# Mutating a minibinder against a cyclic nucleotide-binding protein

The target was a cyclic nucleotide-binding domain-containing protein from Chloroflexota.

Target sequence: MVSPELLRRYPFFSGLDEERLVFLAKAAQEDSVAAGEYFFRDGDTLNNLYILMDGEVAITATLPTKGREIVLSSINPGEVFAWSALVPPYQATSAAKAVSPCRVVALDCAPLRTRFAEDHTFGYVIMAQLAQVMRDRIRAMRMETIACLAD

Starting binder: NEIKKIKLAFLYDEAKILKKILEEMLKIAKESDDDDDDDEDLEEMIRALLREVDEEMEEVERLLKEQ

Here is the predicted structure of the unmutated complex.
């Protein structure tokens, strides 16, 4: 459990009334992850959505031919990652690695999924925030990838 | 060009997840029995976003074939 006031610091939770924010706060934990440790690896079943409070996280993939790990995207403080925990089949399509010591809010998605089935408006608000975050991130990654193709 | 292929494949996978999110949002918007005029505008907005995602996925597929 964290305080609802901690969650209010982050734009991802904007648009929620007090009751729903308190529900999220009860499903959340503050956690620390050491530099070099993984939050998850490709193919893992995901149980948590994360908000990065401090530090840096790299979203990575492993190249098939040499086993070299490459960075697909960087996560900075205030940003959300691991949203596949809310979307079937709830499996990671990448790894997430702490590049530095990190502090996160870890939001347990199991109670959230149950609550969304009972409260469709709550589910819609959270899904709309995810859609906005993902749309922006896909756009940024496309621009980066197009630049690499031009090289 | 293994790195570029993996980045494009990841981008495609992320777009698929966004599509699933938008499809769930559309389902909720359609099943709302609150006959508020905002529901029809919301459905139109979600369908427009779905078209954008479909076009993005098609473009990424084209780029993958060219690699």
């Amino acid at each position: 459990m964290v305080s609802p006031e901690l969650l209010r610091r982050y734009p991802f939770f904007s648009g929620l009334d007090e009751e729903r924010l308190v529900f999220l706060a009860k499903a959340a934990q503050e956690d620390s992850v050491a530099a070099g440790e993984y939050f998850f690896r490709d193919g893992d079943t995901l149980n948590n959505l994360y908000i990065l409070m401090d530090g840096e996280v790299a979203i990575t993939a492993t190249l098939p031919t040499k086993g070299r790990e490459i960075v697909l995207s960087s996560i900075n403080p205030g940003e959300v990652f691991a949203w596949s925990a809310l979307v079937p089949p709830y499996q990671a399509t990448s790894a997430a690695k702490a590049v530095s010591p990190c502090r996160v809010v870890a939001l347990d998605c199991a109670p959230l999924r149950t609550r969304f089935a009972e409260d469709h408006t709550f589910g819609y608000v959270i899904m709309a925030q995810l859609a906005q975050v993902m749309r922006d991130r896909i756009r940024a990654m496309r621009m980066e990838t197009i630049a690499c193709l031009a090289d | 060009n293994e790195i570029k292929k993996i980045k494009l494949a990841f981008l495609y996978d992320e777009a698929k997840i966004l599509k699933k999110i938008l499809e769930e949002m559309l389902k909720i918007a359609k099943e709302s029995d609150d006959d508020d005029d905002d529901d029809e505008d919301l459905e139109e907005m979600i369908r427009a976003l779905l078209r954008e995602v479909d076009e993005e996925m098609e473009e990424v597929e084209r780029l993958l074939k060219e690699q």

All structures and changes in binding described here came from prediction, not experiment.

Round 1. A15G and E52D, made in the starting binder, were predicted to impair binding severely. The contacts did not explain why: G15 still grazed target I138, and D52 kept the salt bridge to target R135. Glycine favors a flexible backbone, so it may have destabilized the binder's first helix. The starting design remained the baseline.

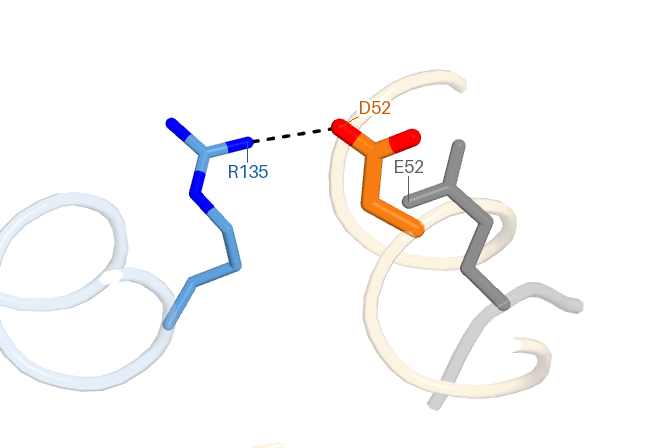
E52D beside target R135, with the old side chain in gray, the new one in orange and the target in blue. In every panel, a dashed line is a polar contact in that particular model; a bond that most other predictions lack is treated as absent in the text.

Round 2. K20L with M25I was predicted to be tolerated, without a gain, and was not kept. Leucine gave up the lysine's contact with target V87 and its hydrogen bond to the P88 backbone. Binder residue 25 stayed on target M127 but traded Y124 and A128 for L130 and M134. The binder shifted, and new contacts perhaps offset the losses.

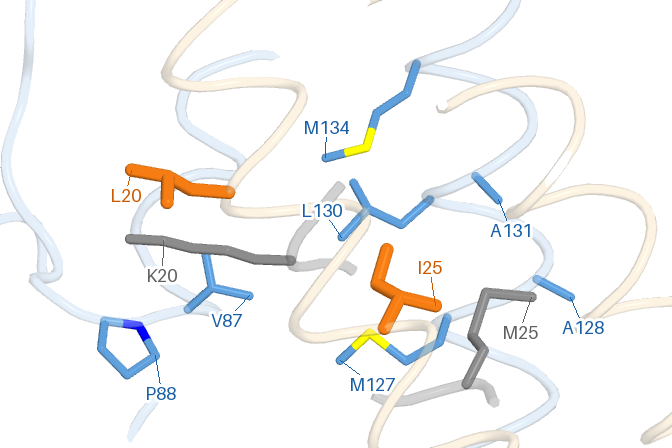
M25I and K20L with target V87, P88, M127, L130 and M134.

Round 3. K7F, I17L, I28S and L42G together were expected to leave affinity about unchanged. F7 exchanged a salt bridge to target E144 for nonpolar contact with I70 and L72, while L17 added target W83 and S84. The smaller S28 and G42 largely let go of target Y124. Gains and losses may have cancelled, and the baseline stood.

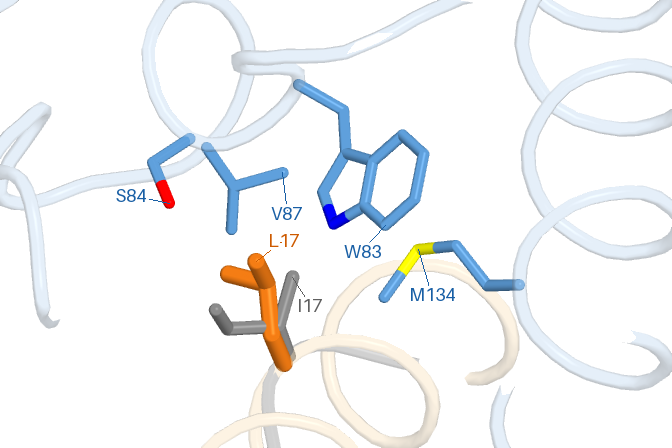
I17L among target W83, S84, V87 and M134.

Round 4. With E2D and L22K, the modelled interface neither improved nor deteriorated. Binder E2 had rested against target L63 and P64 and hydrogen-bonded to T65, and the shorter aspartate kept none of this. K22 lost only a glancing contact with target A131. The hold on that target loop therefore looked dispensable, though neither mutation was retained.

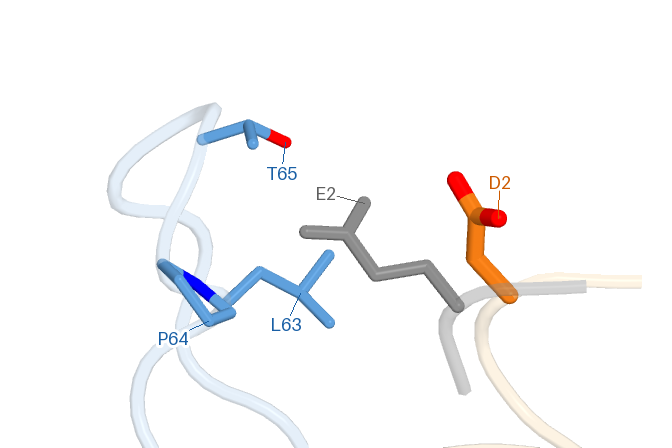
E2D next to target L63, P64 and T65.

Round 5. The set I6F, F10I, L49W and E52D was expected to reduce affinity. F6 spread across target A61 to P64 and I70, and W49 reached target A131 and Q132. However, I10 kept only target L72, losing I59, S94 and M141, and D52 no longer paired with target R135. Those losses may have outweighed the gains, but no single mutation could be blamed.

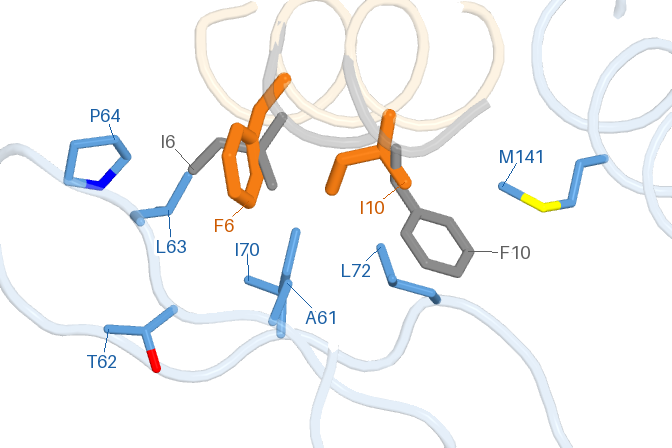
I6F and F10I with target A61, L63, I70, L72 and M141.

Round 6. E14F and L42Y were predicted to be damaging. In the binder's first helix, E14 had hydrogen-bonded to target W83. Phenylalanine lay against target W83, M134, R137 and I138 but could not make that bond, while Y42 added target A128. Extra nonpolar contact was apparently a poor substitute for a partner to the indole NH.

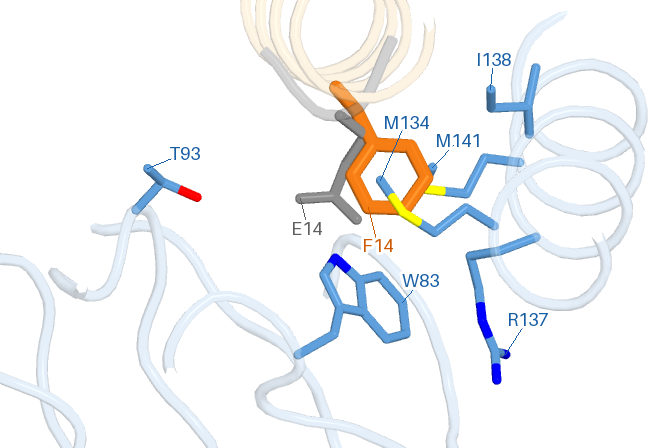
E14F surrounded by target W83, M134, R137 and I138.

Round 7. Pairing E2D with L49I was expected to reduce affinity sharply. D2 again released the target loop, I49 still touched target R135, and binder I28 lost target Y124. Since E2D had been tolerated in round 4, suspicion fell on the β-branched isoleucine in the binder's second helix, although the contacts hardly accounted for so large an effect.

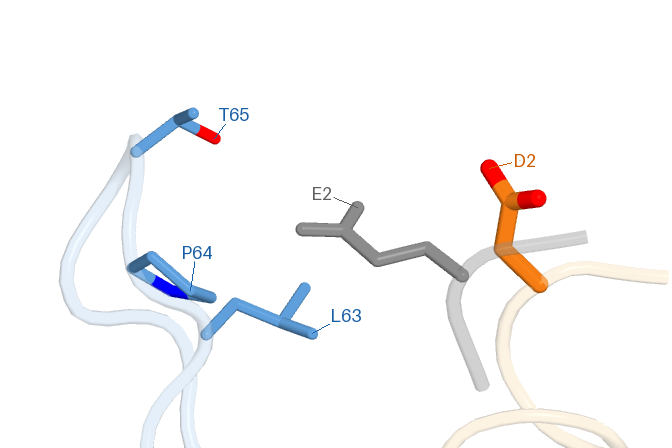
E2D alongside target L63, P64 and T65.

Round 8. The modelled interface deteriorated with K4A and I21V. Alanine preserved the contact with target L149. Binder I21 had spanned target V87, M127 and L130, whereas valine, one carbon smaller, reached only M127. Underfilling this hydrophobic patch seemed the likelier cause, though contacts near the binder's termini also slipped.

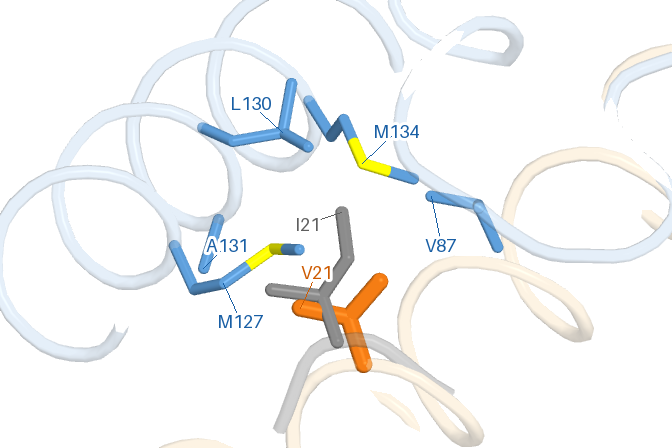
I21V facing target V87, M127 and L130.

Round 9. I3L, E14D, L18E and L42H were predicted to impair binding. D14 and E18 formed salt bridges with target R137 and R135, respectively, but the hydrogen bond to target W83 disappeared. L3 lost target L63, and H42 only skimmed target Y124. The new ion pairs may not have repaid the cost of placing carboxylates against the target's nonpolar M134 and I138.

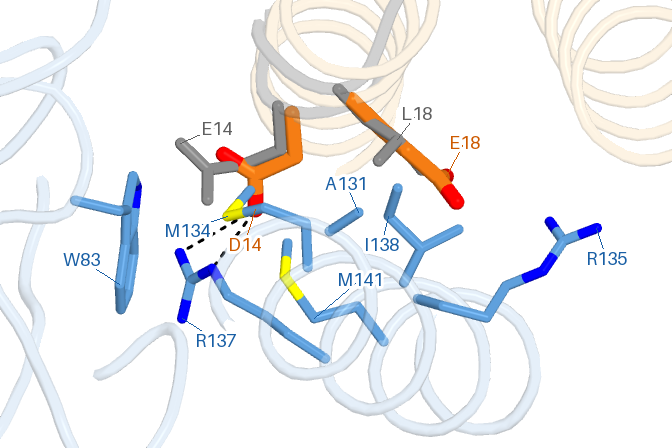
L18E and E14D with target W83, M134, R135, R137 and I138.

Round 10. Combining L11V, E14D, L18K and I28L was predicted to be tolerated, with no advantage. The binder sat differently, with V11 on target M141, K18 on target M134, R137 and M141, and L28 on target M127. D14 had left target W83. This result said little about how these residues would suit the original arrangement, and the baseline was kept.

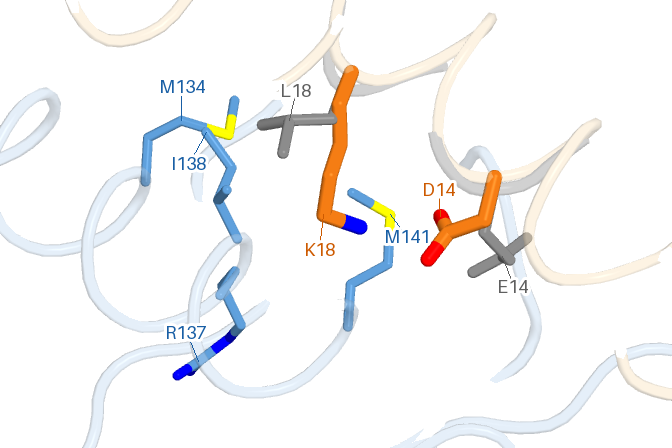
L18K and E14D near target M134, R137, I138 and M141, with the old binder superposed on the new pose.

Round 11. L8Y plus E14D was predicted to be highly damaging. Binder L8 had leaned on target T145, and E14 had bonded to target W83. The mutant could not be placed reliably on the target, so there were no new contacts to interpret. Crowding by tyrosine and the shorter reach of aspartate were both possible causes.

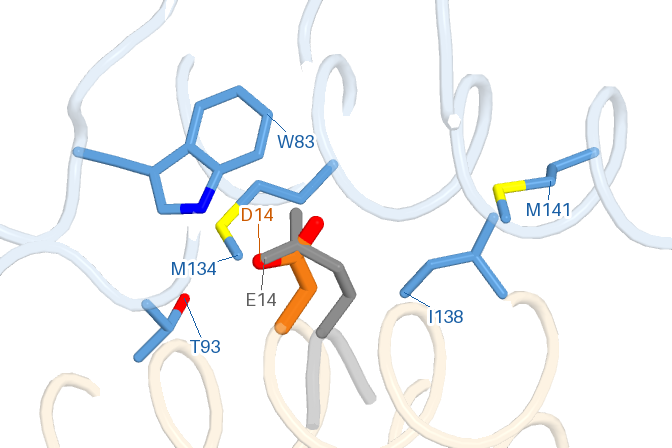
E14D with target W83, T93, M134, I138 and M141.

Round 12. After K4L and I6Y, the modelled interface deteriorated markedly. Locally both added contact, L4 with target T145 and Y6 with target P64. Farther along the helix, binder K20 lost target V87 and P88, and binder I21 lost target L130. The changes at one end might have disturbed the seating of the middle, but the size of the penalty remained unexplained.

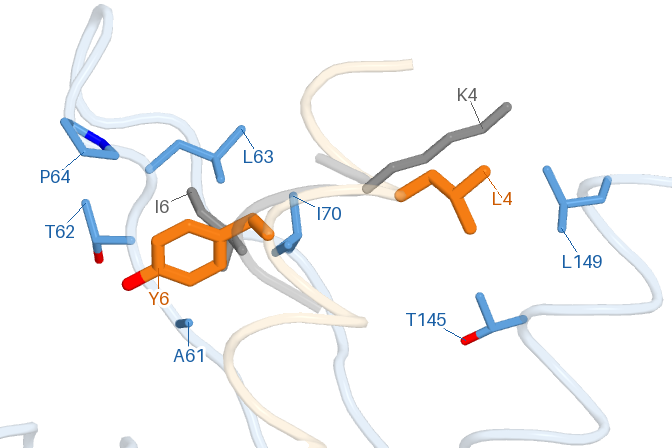
I6Y and K4L with target L63, P64, T145 and L149.

Round 13. M25E, I46P, E52R and E56Q were expected to reduce affinity. E25 brought charge to a hydrophobic patch and retained only target M127. R52 and Q56 removed the salt bridges to target R135 and R142, and proline probably strained the binder's second helix. The binder shifted, and any of the four could have contributed.

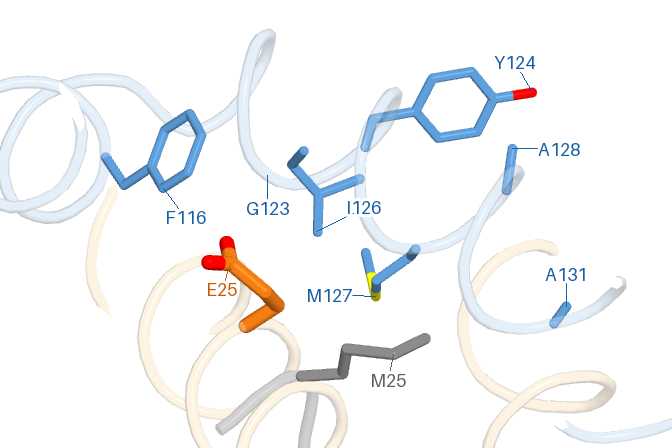
M25E among target Y124, M127, A128 and A131.

Round 14. E14W and M25F were predicted to impair binding greatly. W14 abandoned target W83 for R137 and M141, while F25 moved off target Y124 and A128 toward L130 and M134. The two rings may have been too bulky for the original fit, since the binder shifted and its E2 and I3 also lost contacts.

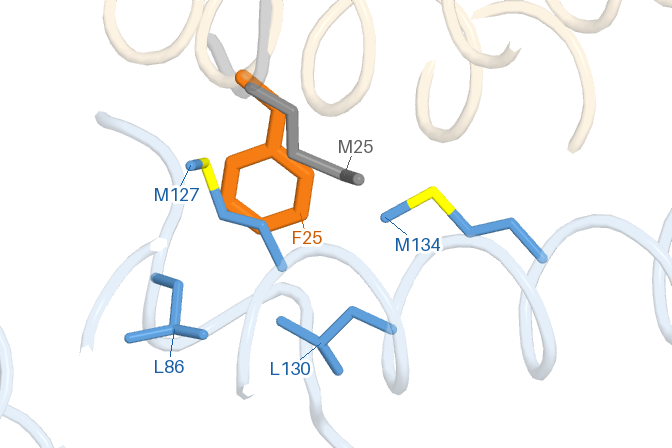
M25F near target L86, M127, L130 and M134, with the old binder overlaid on the new pose.

Round 15. The modelled interface deteriorated badly with L11P, E14K, L22F and E56M. Binder L11 had nestled among target I138, M141 and R142, and proline lost all of these while probably distorting the helix. K14 gave up the bond to target W83, and M56 the salt bridge to target R142. Closer contact between F22 and target A131 evidently could not compensate.

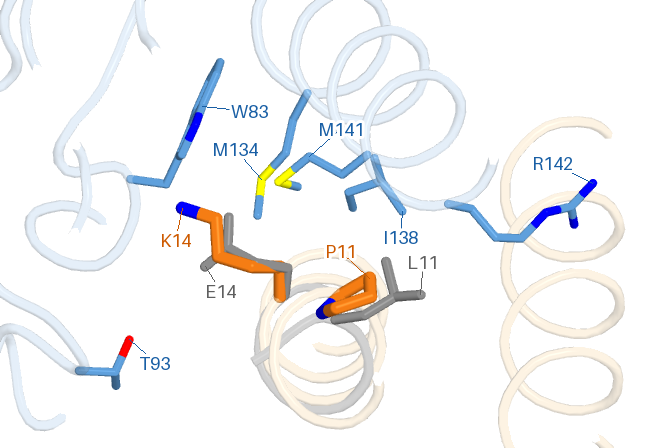
E14K and L11P with target W83, I138, M141 and R142.

Round 16. E31K and L49W were predicted to improve binding and became the new baseline. K31 reached target H120, where glutamate had made no lasting contact. W49 kept the leucine's contact with target R135 and extended its broad ring over A131 and Q132. Both plausibly helped by widening the interface, but their shares could not be separated. L49W had also been in the unfavorable set of round 5, a reminder that a losing combination need not condemn each member.

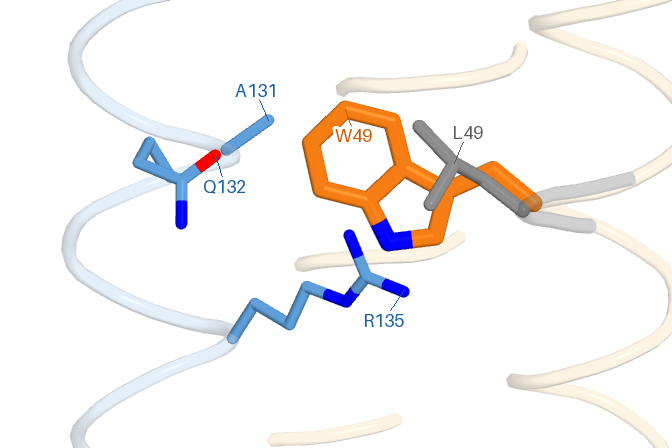
L49W against target A131, Q132 and R135.

Round 17. On this baseline, D13Q, E14V, I21M and M25F were expected to reduce affinity substantially. Q13 lost target T93, and V14 touched target W83 without hydrogen-bonding to it. M21 kept the same neighbors, while F25 exchanged target Y124 and A128 for F116 and G123. The missing bond was again a suspect, as was the ring at binder position 25.

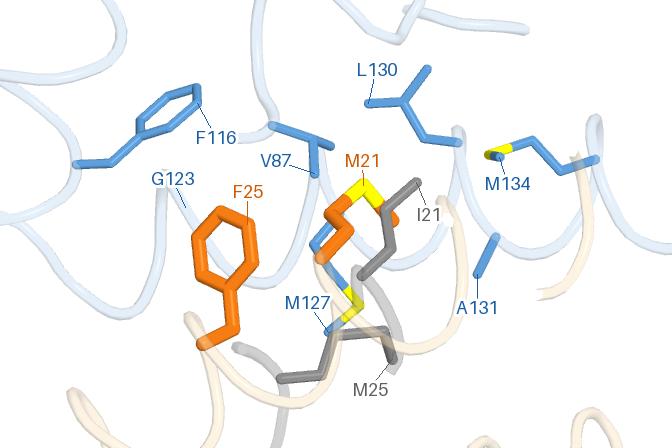
I21M and M25F with target V87, F116, G123, M127 and L130.

Round 18. K4A, F10H, I17K and I28F were predicted to be advantageous, and all were carried forward. K17 left target M134 but stayed against V87 and hydrogen-bonded to S84 and T93, a good match for a long aliphatic chain with a polar tip. F28 kept target H120 and Y124 and added F116, G123 and M127. Meanwhile A4 lost target C148, and H10 lost target I59 and S94 but held L72 and M141. The gain probably arose at binder positions 17 and 28, though neither was tested alone.

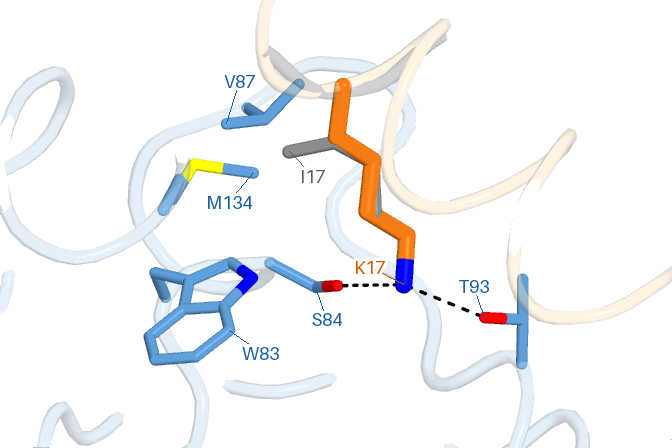
I17K with target S84, V87, T93 and M134.

Round 19. D39A and E56F were predicted to be strongly damaging relative to the updated baseline. A39 picked up target Y124, and F56 met target M141 and R142, whereas E56 had by now only brushed target I138. The binder shifted, and its E2 lost the hydrogen bonds to target T65. Accommodating the ring may have displaced a better overall fit, and both mutations were dropped.

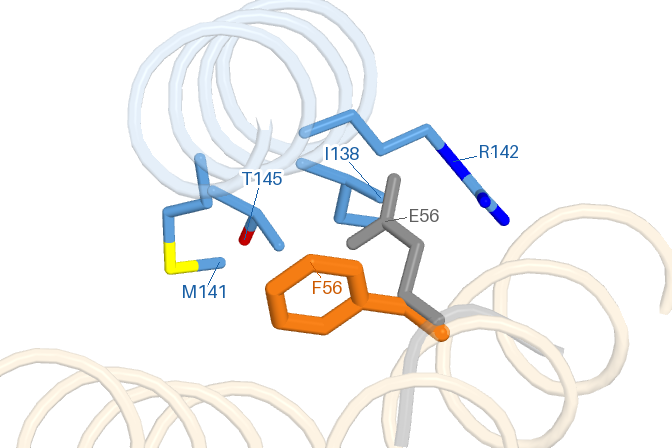
E56F near target I138, M141, R142 and T145, with the old binder aligned to the new pose.

The best design was that of round 18, which carried K4A, F10H, I17K, I28F, E31K and L49W. It was predicted to bind far better than the starting binder, with a confidently modelled interface.

Final binder: NEIAKIKLAHLYDEAKKLKKILEEMLKFAKKSDDDDDDDEDLEEMIRAWLREVDEEMEEVERLLKEQ

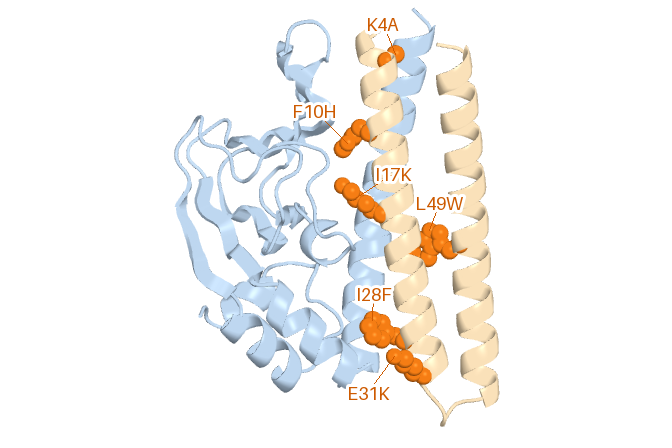
The final complex, with the target in pale blue, the binder in pale orange and side chains that differ from the start as orange spheres.

For this target, the predictions favored a first helix that carried most of the interface on a nonpolar stripe. Binder L11 and L18 covered the target helix from A131 to R142, while I21 and M25 filled the patch around target V87, M127 and A128. Polar groups fitted where they had specific partners: binder E14 with target W83, and K17 with target S84 and T93. Every set that replaced E14 fared worse, except one that bound in a different pose in the model.

Large aromatics were favored at the margins, with binder F28 between target F116 and Y124 and W49 over target A131 and R135, although each arrived with other mutations. Binder K31 against target H120 and the salt bridge from E52 to target R135 completed that region. The predictions argued against shrinking binder I21, placing rings at positions 14, 25 or 56, and putting glycine or proline within the helices. Added local contact was never enough to improve a design when the binder moved out of its original seat.